Researcher: The target is a metallophosphoesterase family protein from Deinococcus, possibly one domain of it: MKIAAFGDVHGNRHALEAIVRDIGWFTPDVWVNLGDSLYGGADPAGAWSLLTELRERHHLVEVRGNTDERLGTPLAEVTEKRRMLEWLHSVLPRGAGEFVGALPLTRELADGEVLVAHGS

The starting nanobody, numbered sequentially along its chain, is: QVQLQESGGGLVQAGGSLRLSCAASGRTSSTAIMGWFRQAPGKEREFVAAIQWIVGDTKYVDSVKGRFTISRDNSKNTVYLEMNSLKPEDTAVYYCGARPPGSPYPIEHGEADYWGQGTQVTVSS

The two are predicted to dock like this:
Amino acid sequence: MKIAAFGDVHGNRHALEAIVRDIGWFTPDVWVNLGDSLYGGADPAGAWSLLTELRERHHLVEVRGNTDERLGTPLAEVTEKRRMLEWLHSVLPRGAGEFVGALPLTRELADGEVLVAHGS
Amino acid sequence: QVQLQESGGGLVQAGGSLRLSCAASGRTSSTAIMGWFRQAPGKEREFVAAIQWIVGDTKYVDSVKGRFTISRDNSKNTVYLEMNSLKPEDTAVYYCGARPPGSPYPIEHGEADYWGQGTQVTVSS
Repeated sequence: MKIAAFGDVHGNRHALEAIVRDIGWFTPDVWVNLGDSLYGGADPAGAWSLLTELRERHHLVEVRGNTDERLGTPLAEVTEKRRMLEWLHSVLPRGAGEFVGALPLTRELADGEVLVAHGS
Repeated sequence: QVQLQESGGGLVQAGGSLRLSCAASGRTSSTAIMGWFRQAPGKEREFVAAIQWIVGDTKYVDSVKGRFTISRDNSKNTVYLEMNSLKPEDTAVYYCGARPPGSPYPIEHGEADYWGQGTQVTVSS
């Protein structure tokens, strides 16, 4: 089993494209997104779109990072970084924040032989 | 579980152009990489070009660089090979191949998990 792991995309679509370009020629059995996918970079919608393509055409396993949890928090409950979160919700498809915020903290692969987590 | 069908082959004079098409059907989620290969009479099938489906990154054998272009159309699940400045040495049966996730070998080694039936390209001098 070949596993390709990445994380901390932070809305950087170009970094994610480079990862897929460089690793995709090895045809991994499973891609693992370790989280923190959308918050912090210049193109969260582009990063979301590319992750959606990975979910649709490959086996993508994802876990929740700290900023995914933050993005999934209802704005009424937010105590920090409200303007950044408002912007993210305005540029992302409806439900994207809820999706990443609802990801599990851990996932198992290879019949329990491999555990993946963000590890903040 | 993926079916591949090539079209667009034919007879052309040296210096001419052809465009090959390969339509994928069935379980197209099994096509992480698609490619073109060719087999001349009496020779082994060789790698020509490949494309990663998601990001569109490409690879070519050196002898076709600058003359051939591989591309894809997601809406039709189809890859193309634009062949320009054709030479008699390009004469071969051209095969479309596909590699799913988890394929064990680099595509440049001439291996694919699914194959089309092939289309003849003949370049006359």

Modeller: All structures and binding changes here come from computer predictions of each variant's interface, not from measurements.

Researcher: The first design changes the nanobody's S to D at position 29, I to F at 54, P to F at 100 and G to R at 102. How does it fare?

Modeller: It ranks far worse than the start, which remains the incumbent. Originally, I54 in CDR2 rests against the target's helical E53, L54 and R57 and neighbouring H58, while G102 in CDR3 makes backbone hydrogen bonds with target loop residues T27 and P28. Binder S29 and P100 are peripheral. The variant has no reliable placement, and no single substitution can be blamed.

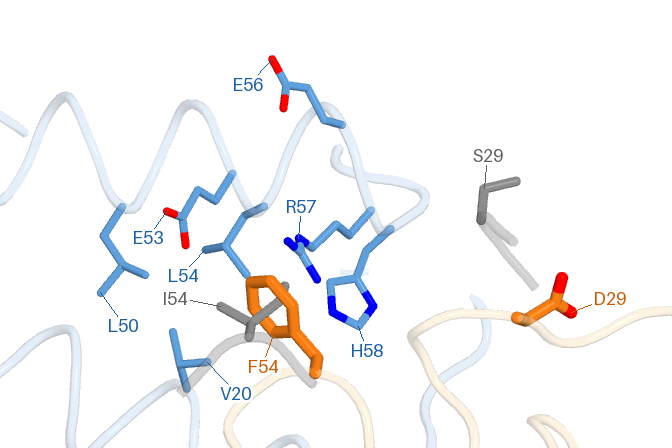
I to F at 54 and S to D at 29 near target E53, L54 and R57, with old side chains gray, new ones orange and target residues blue. In every panel, a dashed line is a polar contact in that particular model; the text follows the consensus of the predictions, so the two can differ.

Researcher: What about A to Y at position 32, in CDR1?

Modeller: Predicted binding is essentially unchanged, so the incumbent stays. Alanine only grazes target H58, whereas tyrosine reaches target G24, T27, P28, W31 and H58 and hydrogen-bonds to W31. However, binder T28 loses its backbone hydrogen bond to target R57, which may offset the gain.

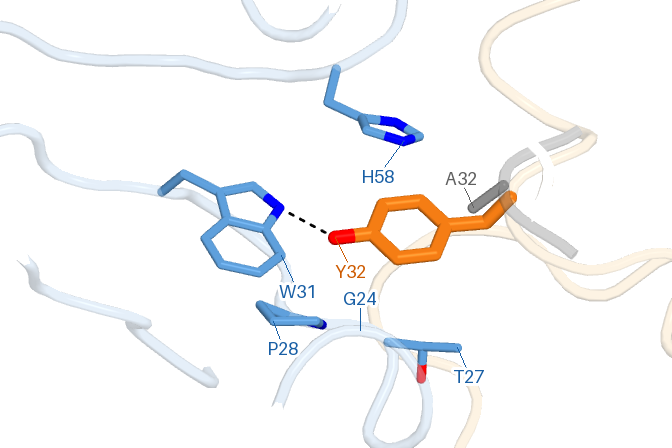
A to Y at 32, with target G24, T27, P28, W31 and H58.

Researcher: And I to P at position 33?

Modeller: Predicted affinity is much lower. Binder I33 lies against target W25 and T27, but with proline the complex is uncertain. Proline probably covers less of the tryptophan, and it may also distort the end of CDR1 by restricting the backbone and removing an amide hydrogen.

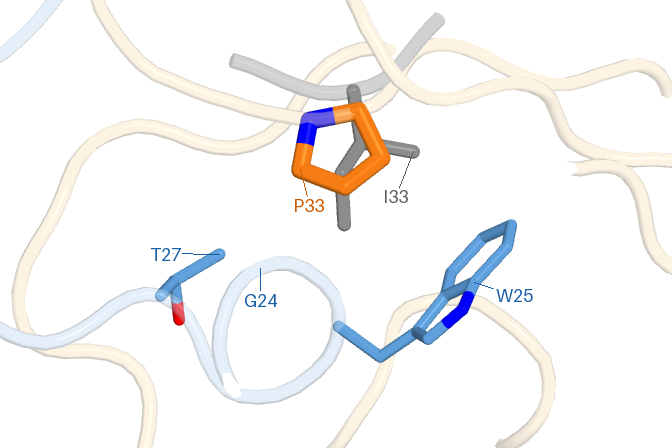
I to P at 33, with target G24, W25 and T27.

Researcher: Suppose we combine I to M at position 33, A to M at 50, V to L at 55 and D to Y at 57.

Modeller: That is predicted to destabilize the complex severely, leaving no dependable arrangement. In the incumbent, binder I33, A50 and D57 surround target W25, with D57 hydrogen-bonding to it, and V55 meets target V20 and R21. Longer side chains may crowd this helix, and tyrosine removes a negative charge beside R21.

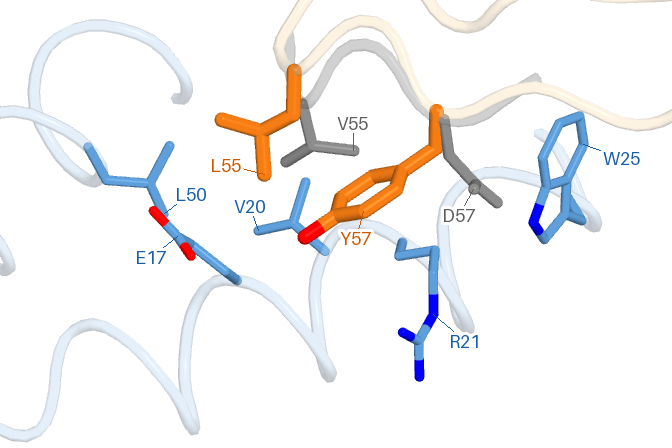
V to L at 55 and D to Y at 57, with target V20, R21 and W25.

Researcher: How about I to Y at position 33, Q to R at 52, I to F at 54 and I to V at 107?

Modeller: This design ranks far below the incumbent and cannot be placed with confidence. Binder I33, Q52 and I107 normally all touch target W25, and Q52 also hydrogen-bonds to the backbone of target R21. Arginine might be repelled by R21, though the other substitutions could equally be responsible.

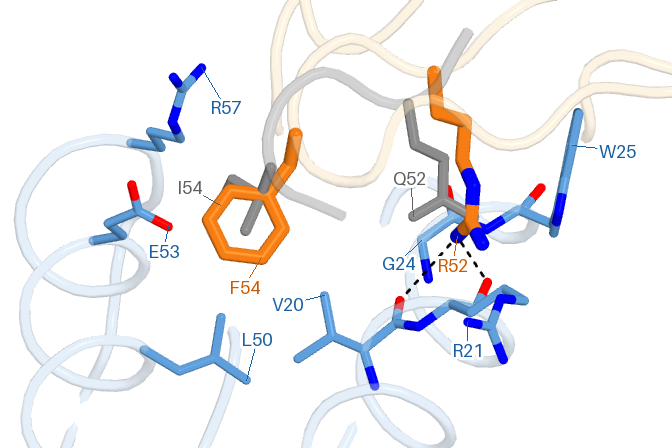
I to F at 54 and Q to R at 52, with target R21, W25, E53 and R57.

Researcher: What does I to F at position 54 do alone?

Modeller: Predicted binding is sharply reduced. Isoleucine's fit against target E53, L54, R57 and H58 gives way to an unresolved interface. Both side chains are hydrophobic, so the site seems sensitive to size and shape. This substitution could suffice to explain both earlier designs containing it.

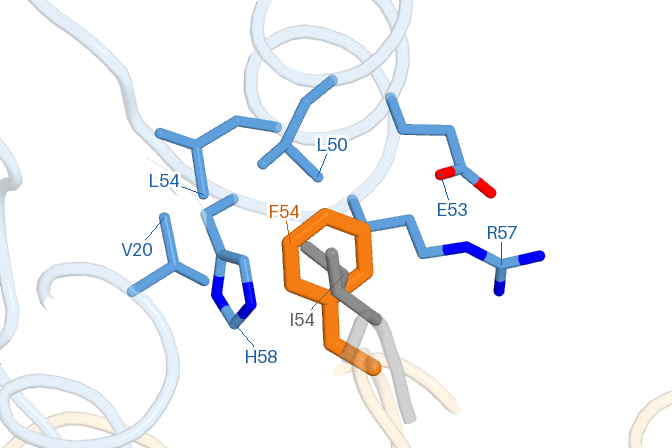
I to F at 54, with target E53, L54, R57 and H58.

Researcher: Take S to K at position 29, T to R at 58, G to H at 102 and S to D at 103.

Modeller: The design ranks much worse, with no trustworthy binding geometry. Binder S29 and T58 have only marginal contacts to lose, but G102 and S103 make backbone hydrogen bonds to target T27, P28 and K2. Glycine may allow a bend that histidine resists, although nothing here isolates it.

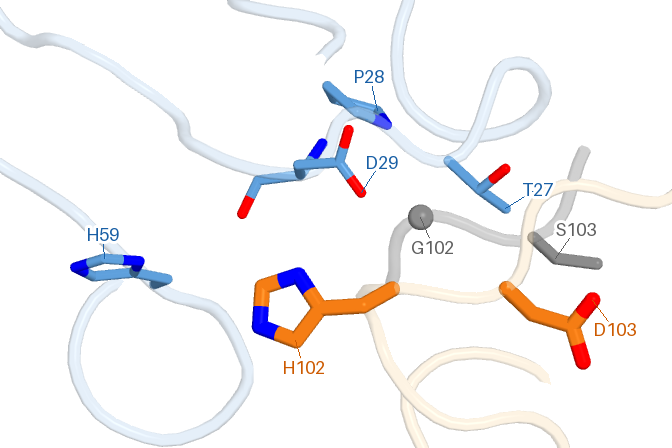
G to H at 102 and S to D at 103, with target T27, P28 and D29.

Researcher: And just S to H at position 103?

Modeller: Predicted affinity is about the same, and the substitution is not kept. Histidine retains serine's hydrogen bonds to target K2 and T27, presumably because they use the backbone. Elsewhere, binder T28 loses its bond to target R57 without evident cost.

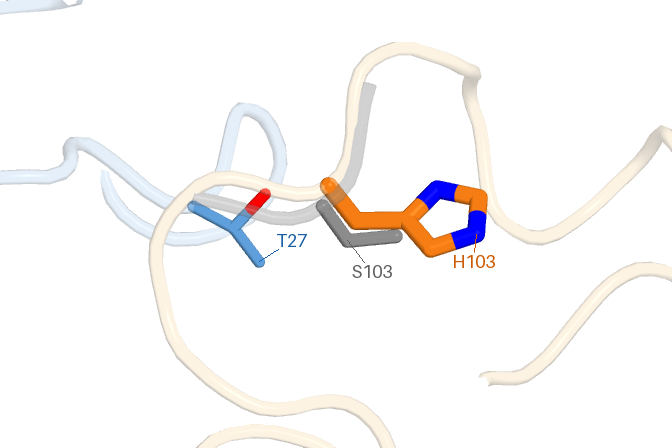
S to H at 103, with target T27.

Researcher: What happens with H to S at position 109, in CDR3?

Modeller: Predicted binding is greatly improved, and this becomes the incumbent. Neither histidine nor serine holds a consistent contact with the target, so contacts do not explain the result. An indirect effect on the shape of CDR3 is possible.

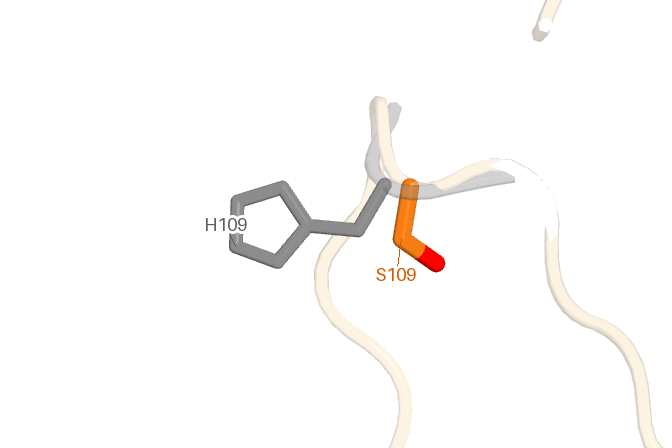
H to S at 109, with no target residue close enough to be drawn.

Researcher: With S109 in place, what about I to K at position 54, V to Y at 55, K to R at 59 and G to Q at 102?

Modeller: Predicted affinity falls steeply, and the position on the target becomes unclear. The incumbent sets I54 and V55 against the target's helices, K59 against W25 and G102 against T27. A charge or a bulky ring may suit those compact hydrophobic positions poorly, but the effects are inseparable.

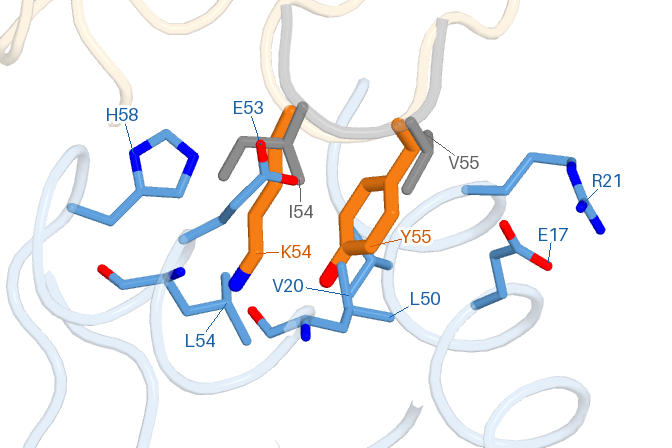
I to K at 54 and V to Y at 55, laid onto the earlier design's pose, with target V20, R21, E53 and L54.

Researcher: Consider I to V at position 51, Q to N at 52, P to Q at 100 and P to V at 101.

Modeller: It ranks far worse and has no convincing placement. Of the replaced residues, only Q52 is well engaged, lying along target R21, G24 and W25. Asparagine may be too short and polar there, while removing the prolines could alter CDR3.

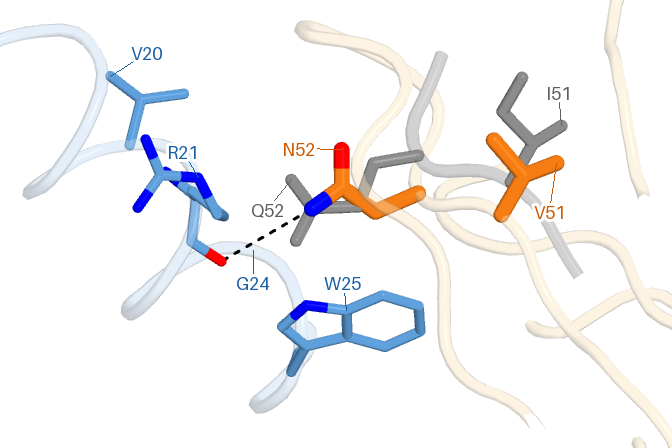
Q to N at 52 and I to V at 51, with target R21, G24 and W25.

Researcher: What if Q to N at position 52 comes with T to E at 31, K to Y at 59 and G to S at 102?

Modeller: Predicted binding is strongly reduced, again without a reliable complex. Binder T31 only brushes target R57 in the incumbent, but the other substitutions alter residues touching target W25 or T27. Asparagine at 52 and the loss of glycine at 102 are recurring suspects, though neither appears alone.

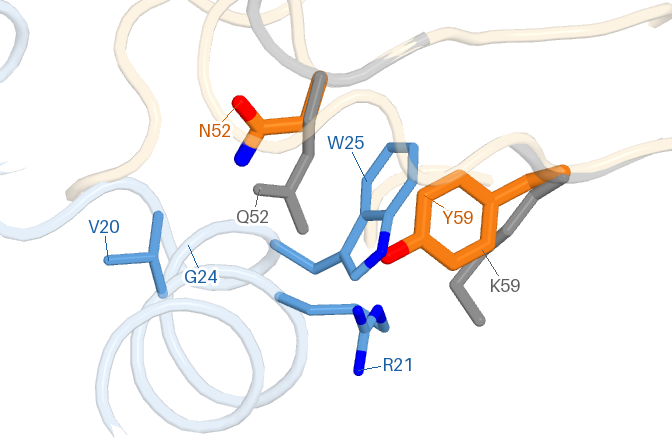
Q to N at 52 and K to Y at 59, laid onto the earlier design's pose, with target R21, G24 and W25.

Researcher: How does I to H at position 51 compare?

Modeller: It ranks worse, so isoleucine stays. Either residue only skims target W25, but binder I54 trades target E53 and R57 for V20 and W31, and binder N77 loses a hydrogen bond to R57. Position 51 usually faces into the nanobody, so a polar ring may shift CDR2.

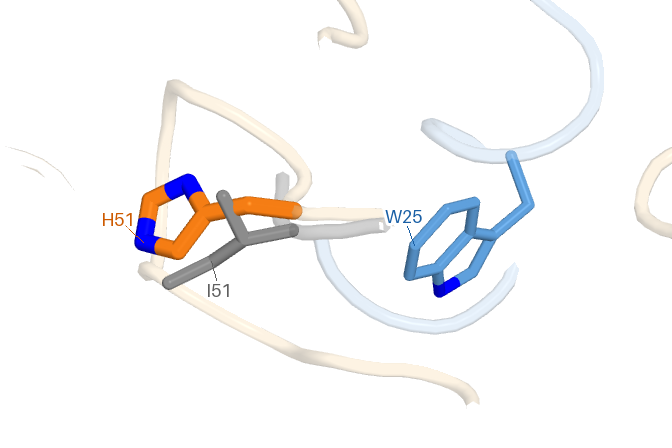
I to H at 51, with target W25.

Researcher: And Q to L at position 52, R to L at 99, P to V at 100 and P to S at 101?

Modeller: This is predicted to stabilize the complex and becomes the incumbent. Binder L52 gives up glutamine's hydrogen bond but still lies along target R21, G24 and W25, a surface that plausibly suits a hydrophobic side chain. S101 hydrogen-bonds to target H58, which proline's side chain cannot do, while L99 and V100 only graze target T27.

Binder T31 regains a backbone hydrogen bond to target R57, and N77 loses its bond to that residue. Binder I54 moves from target R57 and H58 toward V20. The credit belongs to the group.

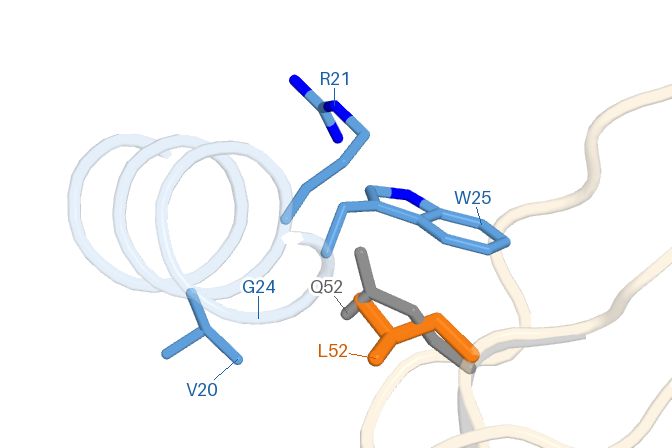
Q to L at 52, with target V20, R21, G24 and W25.

Researcher: From there, what about I to T at position 51, I to T at 54, D to E at 57 and I to M at 107?

Modeller: Predicted affinity is far lower, and the interface is no longer well defined. Threonine offers less hydrophobic surface than I54 presents to target V20 and E53. Glutamate keeps the charge of D57 but may misplace its hydrogen bond to target W25, which I107 also touches. The individual effects are unknown.

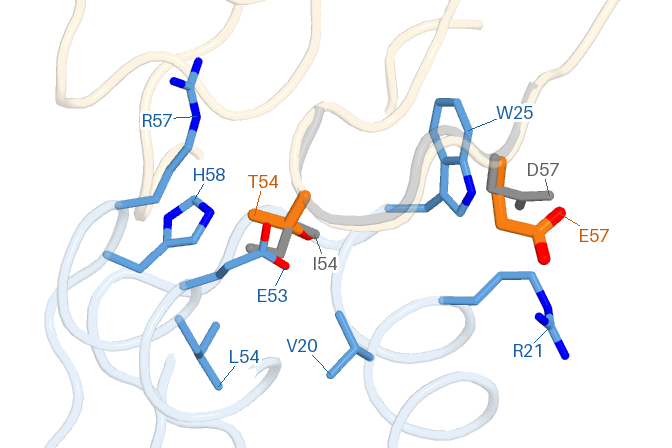
I to T at 54 and D to E at 57, laid onto the earlier design's pose, with target V20, R21, W25 and E53.

Researcher: Which design is best overall?

Modeller: The one carrying L52, L99, V100, S101 and S109 ranks far better than the start and has a confidently predicted interface: QVQLQESGGGLVQAGGSLRLSCAASGRTSSTAIMGWFRQAPGKEREFVAAILWIVGDTKYVDSVKGRFTISRDNSKNTVYLEMNSLKPEDTAVYYCGALVSGSPYPIESGEADYWGQGTQVTVSS

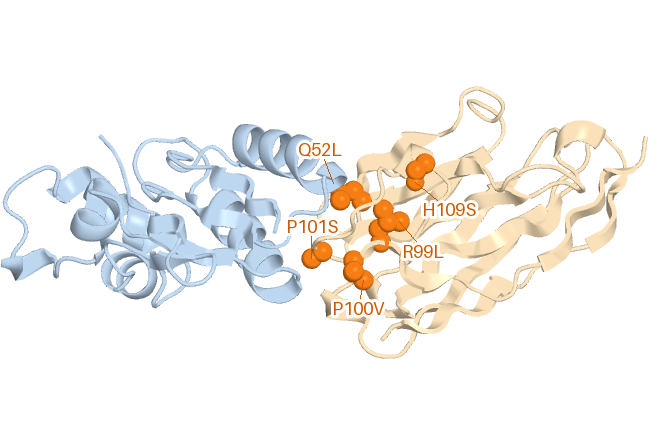
The final complex, with the target pale blue, the binder pale orange and side chains that differ from the start as orange spheres.

Researcher: What does this target want from a binder?

Modeller: The predictions favor enclosing target W25 with the binder's hydrophobic I33, A50, L52 and I107, alongside K59 and a hydrogen bond from D57. Compact, branched I54 and V55 cover the helical patch around target V20, L50 and E53, while binder W53 and the T31 backbone engage target R57.

In CDR3, they favor backbone hydrogen bonds from G102 and position 103 to target T27 and K2, with either serine or histidine at 103. S101 bonds to target H58 in the best design, and serine is preferred over histidine at 109 despite making no stable contact.

They disfavor proline at 33, histidine at 51 and phenylalanine at 54. Replacing G102 or enlarging several residues around target W25 also looks risky, though that evidence comes only from combined substitutions.